Side-chain swaps in a nanobody designed against ribosomal protein bS20

The target, small ribosomal subunit protein bS20 from Parachlamydiales: MAKDKAGDKKAPVRRPQAQKRDIQNKKRRLINKSFLSSLRTTLKQFAAAVEKGDKEAITASLKESYSMLDKGAKRGILKLNAASRKKSRLTAQASAKLA

The starting nanobody: QVQLQESGGGLVQAGDSLRLSCTTSGSLSSDYAMGWFRQAPGEEREFGASISNSGYPYYADSVKGRFTISRDNAKNTVYLQMNSLKAEDTAVYYCAAIEIRRSKRRPVLLYWGQGTQVTVSS

Modelled complex:
């Protein structure tokens, strides 16, 4: 009981519990895909704002991009170094236009 | 509001090293991403290196492997260690700071230093 405090593992020879794990894995993949799609959209908005030189759009999308990159790293969807590197890159692009 | 002051520029020979410093007038915190830009005569200001508020560096291809950006928040200072300097590195080097506060009501603010001259002779 104490050794299994993290919850019961169901390891029957039968398929019903393996199917339950497959369903949970698919759900998690869909959630991650939705997050990455939203992140991609935000990054595209940032790139468009930079190209146009729209300072208000640059700053709004920069804040949202930072927030999403930090969330992605915290949730394990993004590697910490990848999120941090992207933030540094966004900073460089924003600095060039916000001057 | 933060003020940035660069130092450490000068005249050096190709192959030499220099370390630039950028001191902030206020506390350098996780609200700040920092960077170094440079501008050669007759050219536009170009990106050199940046370091996120999380401390991860990013470099332009022209300086990658030779320059190292770092930050010491306790000293309110950002450094640019420049090794293996080339004549092409001759420029005024500017420190930049982007303040990104978590509050949605606070704008993102950009600050520039006054610049420090780096001249690399062959």
């Amino acid at each position: 009981m104490a050794k299994d405090k993290a919850g019961d593992k169901k390891a029957p020879v039968r398929r019903p519990q393996a199917q339950k794990r497959d369903i949970q894995n698919k759900k998690r993949r869909l959630i991650n895909k939705s997050f990455l799609s939203s992140l991609r959209t935000t990054l595209k908005q940032f790139a468009a704002a930079v190209e146009k030189g729209d300072k208000e759009a640059i700053t709004a999308s920069l804040k949202e991009s930072y927030s999403m990159l930090d969330k992605g790293a915290k949730r394990g969807i993004l590697k910490l170094n990848a999120a941090s590197r992207k933030k540094s890159r966004l900073t460089a692009q924003a600095s060039a236009k916000l001057a | 509001q933060v003020q940035l002051q660069e130092s450490g520029g000068g005249l050096v020979q190709a192959g030499d090293s220099l370390r630039l410093s950028c001191t902030t007038s206020g506390s350098l915190s996780s609200d700040y991403a920092m960077g170094w830009f440079r501008q050669a005569p007759g050219e536009e200001r170009e990106f050199g290196a940046s370091i996120s508020n999380s401390g991860y560096p990013y470099y332009a291809d022209s300086v990658k492997g030779r320059f190292t950006i770092s930050r010491d928040n306790a000293k309110n200072t950002v450094y640019l260690q420049m090794n293996s300097l080339k004549a092409e590195d001759t420029a005024v080097y500017y420190c930049a700071a982007i303040e990104i506060r978590r509050s949605k009501r606070r704008p993102v603010l950009l600050y520039w230093g006054q610049g420090t001259q780096v001249t690399v002779s062959s």

The site is largely helical. CDR3 meets target residues T59 to Y66, while CDR2, the framework and parts of CDR1 and CDR3 cover N81 to A99. Numbering is sequential along each chain, not by an antibody scheme. All structures and binding effects here are computed, not measured. Every swap is in the nanobody, and each mutant is compared with the parent sequence, the best design so far.

1. Q: What does S52E + Y56H + I98L do? A: Predicted binding is reduced. In the parent sequence, S52 and Y56 hydrogen-bond to target S88 through their backbones, Y56 lies against target N81, S84 and R85, and I98 meets target T91. The mutant has no reliable pose, so the cause is unclear.

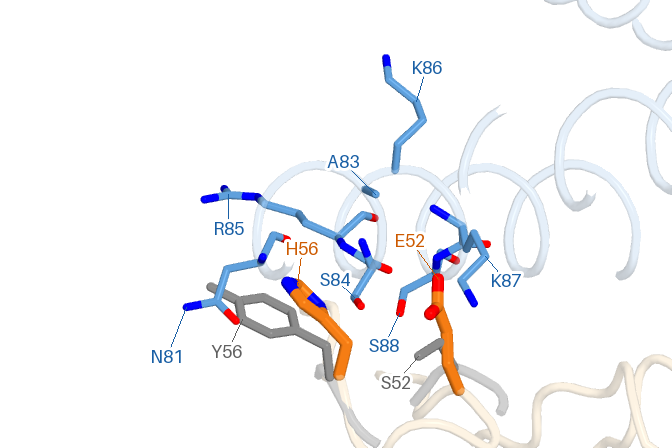
Y56H and S52E overlaid on the parent pose near target N81, S84, R85 and S88, with old side chains gray, new ones orange and target residues blue. Throughout, dashed lines are the polar contacts of just the one model drawn; the description keeps to bonds found in a majority of the models.

2. Q: How does A33T + I100V + R101G fare? A: Predicted binding is improved, and this becomes the parent sequence. T33 still meets target T91, and the shorter V100 keeps target Y66 while losing L62. G101 retains the hydrogen bond to target K63, which uses backbone and needs no arginine. Nanobody Y56 gains a bond to target N81, while N53 loses one to target K87. No single swap can be credited.

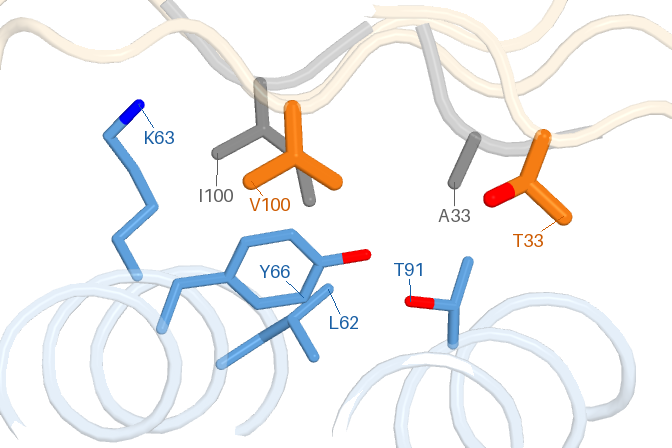
I100V and A33T beside target L62, Y66 and T91.

3. Q: What follows from S50D + G101S + V108R? A: Predicted binding is sharply reduced, with no dependable pose. S50 only grazes the target, G101 bonds to target K63, and V108 nestles against target T59, L62 and K63. A long, positive arginine may fit poorly beside that leucine and lysine.

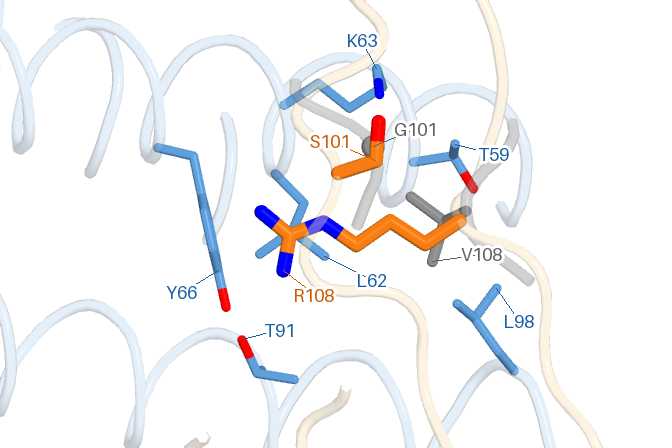
V108R and G101S overlaid on the parent pose near target T59, L62 and K63.

4. Q: And T33D + S52N + K104S + R106G? A: The mutant's predicted binding is greatly reduced, and its placement is uncertain. It puts a charge by target T91, removes K104's salt bridge to target E64, and may loosen the loop where R106's backbone bonds to target K63. Position 52 starts with little contact to lose. The four effects cannot be separated.

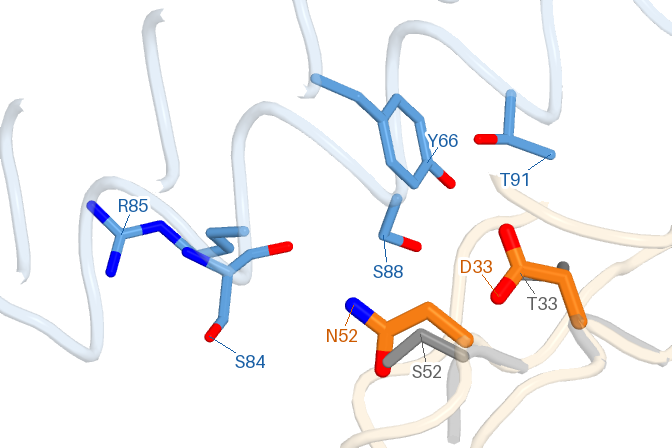
T33D and S52N overlaid on the parent pose near target S84, S88 and T91.

5. Q: What comes of S52G + S54D + K104Y + L110V? A: Predicted binding is reduced, and no trustworthy pose emerges. Both serines are marginal contacts, but tyrosine cannot replace K104's salt bridge to target E64, and valine may fall short of target L98, which L110 reaches.

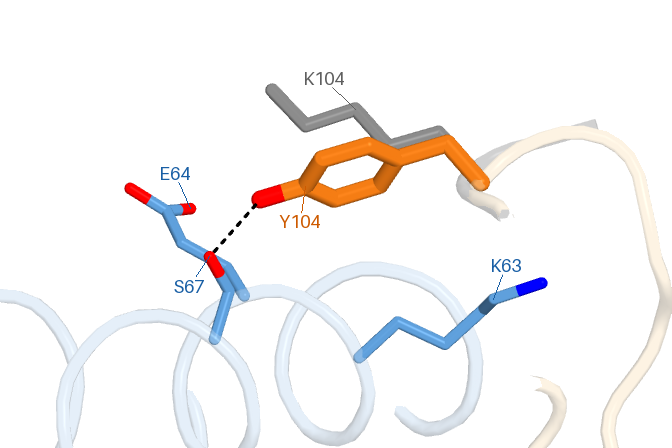
K104Y beside target K63, E64 and S67.

6. Q: What does S52N do alone? A: Predicted binding is greatly improved, giving a new parent sequence. Where serine only brushes target S88, asparagine rests against it and hydrogen-bonds to both the side chain and backbone of target S84. Its longer reach and amide, which can donate and accept hydrogen bonds, probably suit these serines. The same swap appears in mutant 4, where its companions evidently mask the benefit.

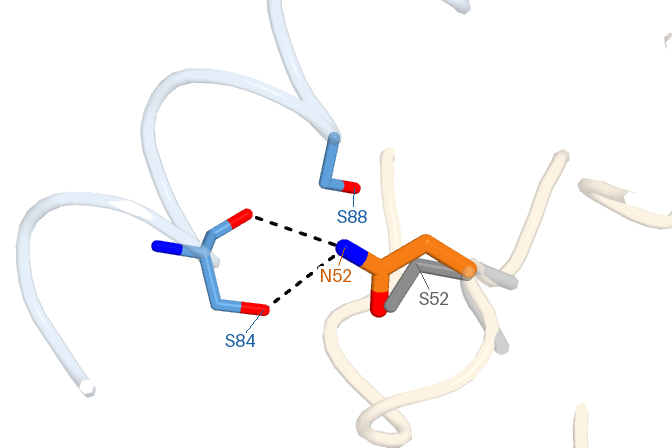
S52N beside target S84 and S88.

7. Q: How does Y58N + V100D + S103T compare? A: Predicted binding is strongly reduced, leaving no credible pose. Y58 covers target R89 and A92, V100 meets target Y66, and S103's backbone bonds to target K63. Losing a ring and charging a nonpolar contact are both plausible costs.

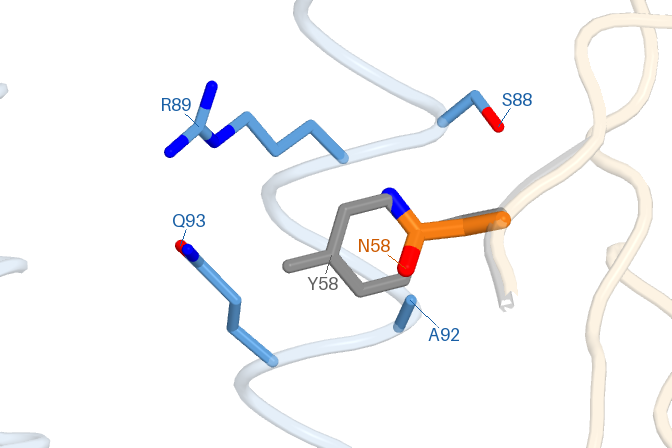
Y58N overlaid on the parent pose near target R89 and A92.

8. Q: What about N52T + K104E + V108Y? A: Here predicted binding is much reduced, and the pose is unresolved. Threonine may be too short for N52's bonds to target S84, and tyrosine may crowd V108's place by target T59 and L98. K104, now only skimming target K63, reverses its charge.

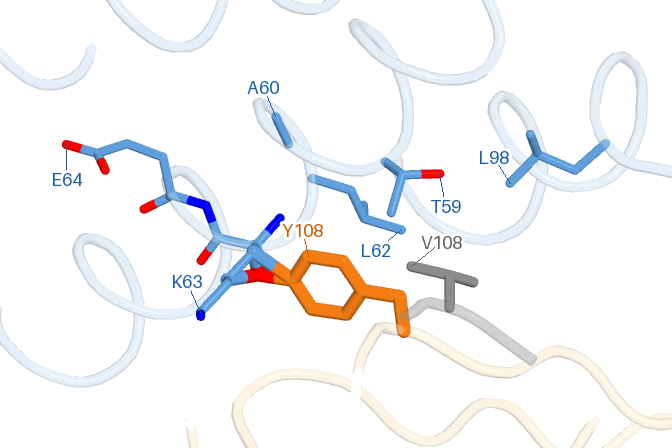
V108Y among target T59, L62, K63 and L98.

9. Q: What is the effect of S54G + Y56F + R105S + R106L? A: Predicted binding is improved, and all four swaps enter the parent sequence. F56 keeps tyrosine's contacts with target N81, S84, R85 and S88, so the hydroxyl seems dispensable. L106 keeps the backbone bond to target K63, and position 105 has no lasting contact either way. Position 54 loses its bond to target S84, and G101 its bond to target K63, so contacts do not explain the gain. Shedding two arginines might ease repulsion from this positively charged target.

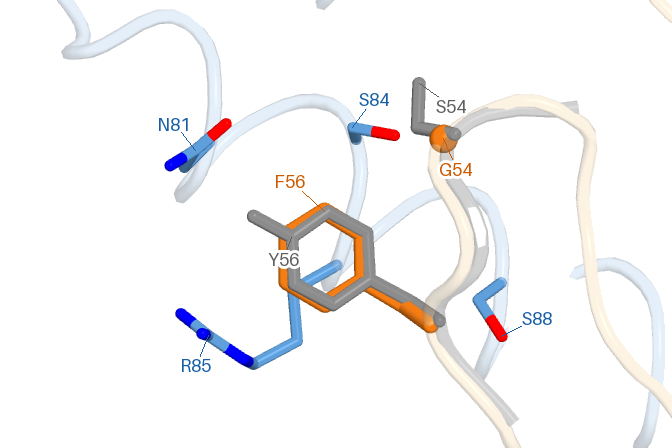
Y56F and S54G beside target N81, S84, R85 and S88.

10. Q: Where does N52H + F56S + V100D lead? A: To greatly reduced predicted binding, without a reliable pose. The mutant replaces the amide bonded to target S84, removes the ring lying along target N81, S84 and R85, and charges the contact with target L62 and Y66. Any of these could be responsible.

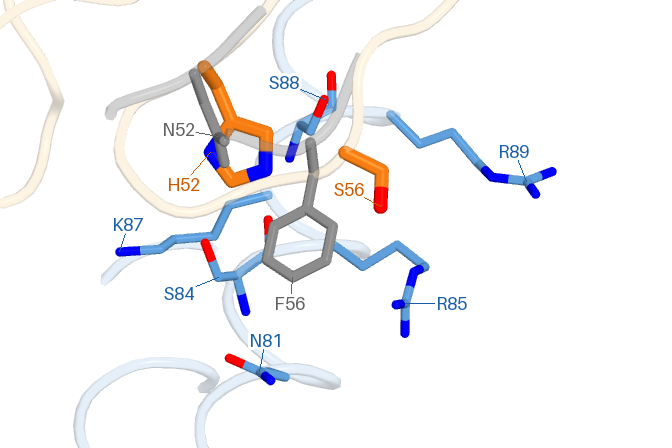
F56S and N52H overlaid on the parent pose near target N81, S84, R85 and S88.

11. Q: How does N52D + G54D + L110S perform? A: Predicted binding is heavily reduced, and the nanobody shifts. D52, lacking asparagine's hydrogen-bond donor, loses target S84 and only grazes R85 and S88. D54 finds no stable partner, and S110 gives up leucine's hold on target L98 and A99. A new salt bridge from nanobody E44 to target K97 does not compensate.

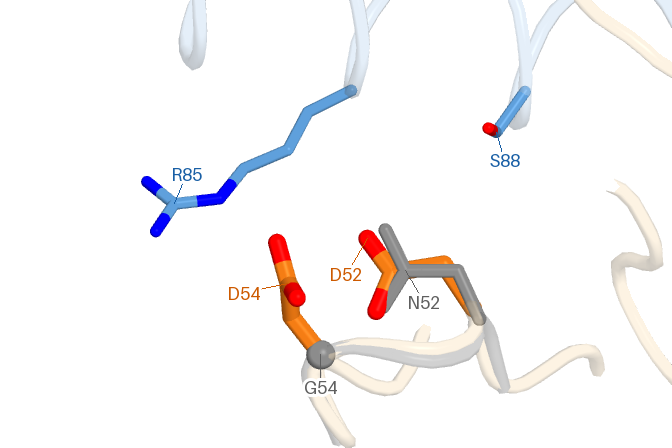
N52D and G54D near target R85 and S88, with the parent laid onto the mutant's pose.

12. Q: What happens with N52Q + P57A + K104Y? A: Predicted binding is markedly reduced. Q52 still bonds to target S84's backbone and adds a bond to S88, but loses the one to S84's side chain. A57 loses proline's faint touch on target S88, while Y104 gains a backbone bond to target K63. Nanobody T33, F37 and F47 lose target T91, A99 and A96 respectively, suggesting that the longer amide or missing proline disturbs the wider fit.

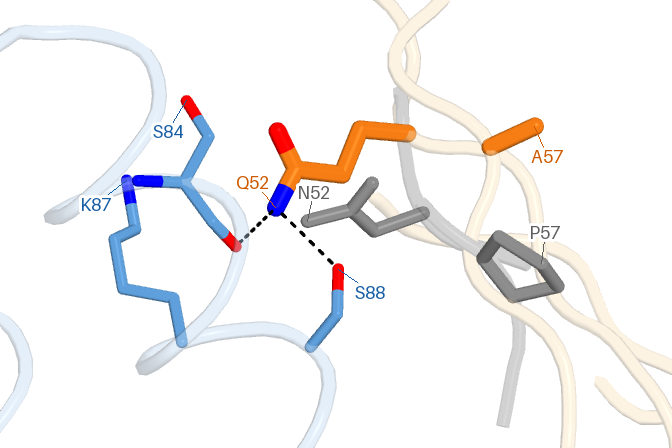
N52Q and P57A beside target S84, K87 and S88.

13. Q: What does S50A change? A: Predicted binding is greatly reduced by this one swap. Serine and alanine both make only glancing contact with target A92, so the contacts offer no explanation. The hydroxyl might support the nanobody's own structure.

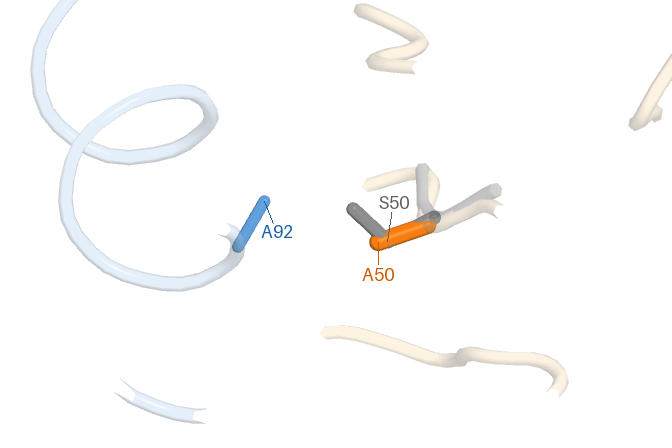
S50A beside target A92.

14. Q: What does S103L bring? A: Predicted binding is essentially unchanged, and the parent sequence stays. The backbone bond to target K63 fades to a light touch, while nanobody V108 gains contact with target L98. That bond may be dispensable, or the changes may cancel.

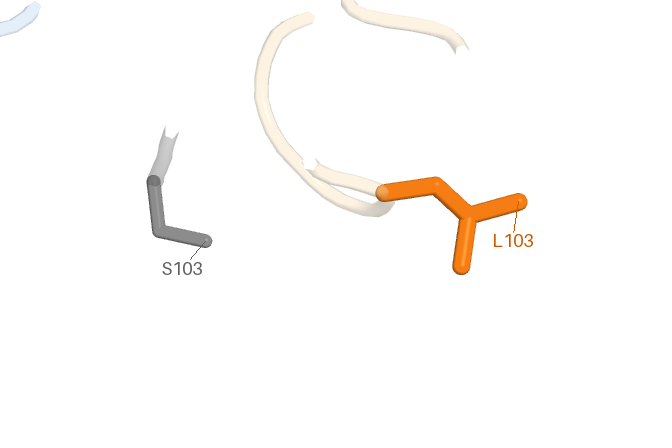
S103L, with the parent laid onto the mutant's pose and no target residue close enough to draw.

15. Q: How does D31P + N52K + F56I + Y58T turn out? A: Predicted binding is severely reduced, with no convincing pose. D31 is only a fringe contact, but lysine replaces the amide at target S84 with a positive charge near R85. Both rings covering target N81 to A92 also give way to smaller, branched side chains, which probably cover less.

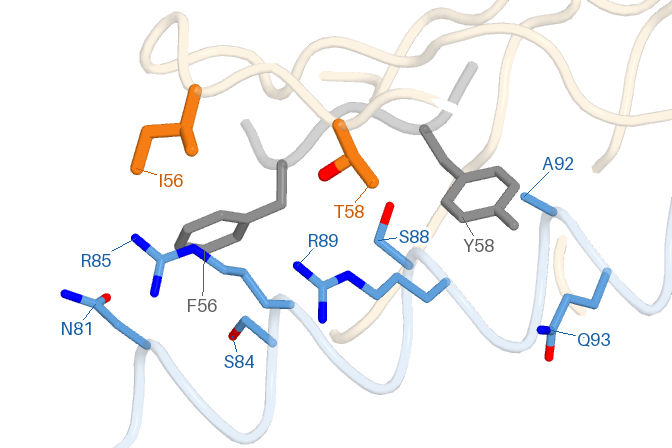
Y58T and F56I near target N81, S84, R85, R89 and A92.

16. Q: What results from T33L + L106Y + V108L? A: Predicted binding is substantially reduced. L33 still meets target T91, but Y106 loses the backbone bond to target K63, and L108 trades target T59 and K63 for L98. Nanobody N52 also loses its bond to target S84's backbone, so the added bulk may unseat distant contacts.

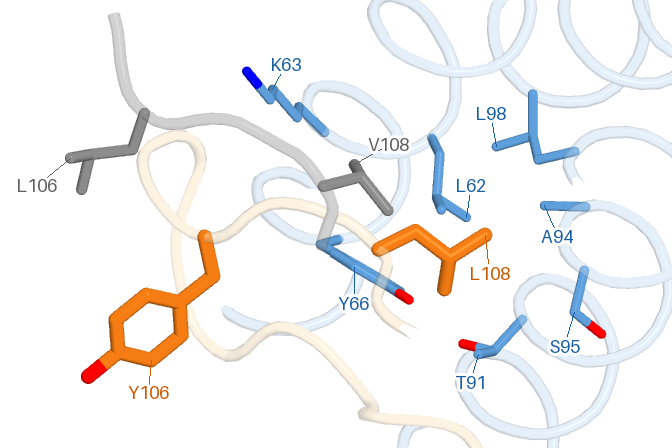
V108L and L106Y near target L62, K63 and L98.

The best design is mutant 9, with predicted binding greatly improved over the start and a confidently modelled interface. It carries A33T + S52N + S54G + Y56F + I100V + R101G + R105S + R106L: QVQLQESGGGLVQAGDSLRLSCTTSGSLSSDYTMGWFRQAPGEEREFGASINNGGFPYYADSVKGRFTISRDNAKNTVYLQMNSLKAEDTAVYYCAAIEVGRSKSLPVLLYWGQGTQVTVSS

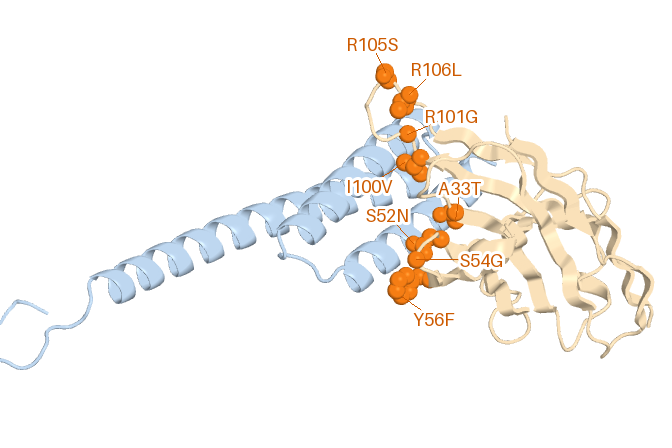
The final complex, with the target pale blue, the nanobody pale orange and side chains that differ from the start as orange spheres.

What does this target want? Most clearly, the predictions favor asparagine at nanobody position 52, bonding to target S84, and serine over alanine at 50. Both preferences rest on single swaps.

The other preferences are less certain. The best model has aromatic rings at nanobody 56 and 58 along target N81 to A92, and compact, uncharged T33 at target T91. Valines at nanobody 100 and 108 meet target T59, L62, K63 and Y66, while nonpolar F37, F47, I98, L110 and W112 cover target T91 to A99. Target K63 takes hydrogen bonds from the CDR3 backbone, which need no arginine, and nanobody 103 tolerates leucine.

The predictions argue against replacing N52 or S50. Judging from combined swaps, they also disfavor charges at nonpolar contacts, loss of either CDR2 ring, a smaller side chain at 110 and extra bulk at 108.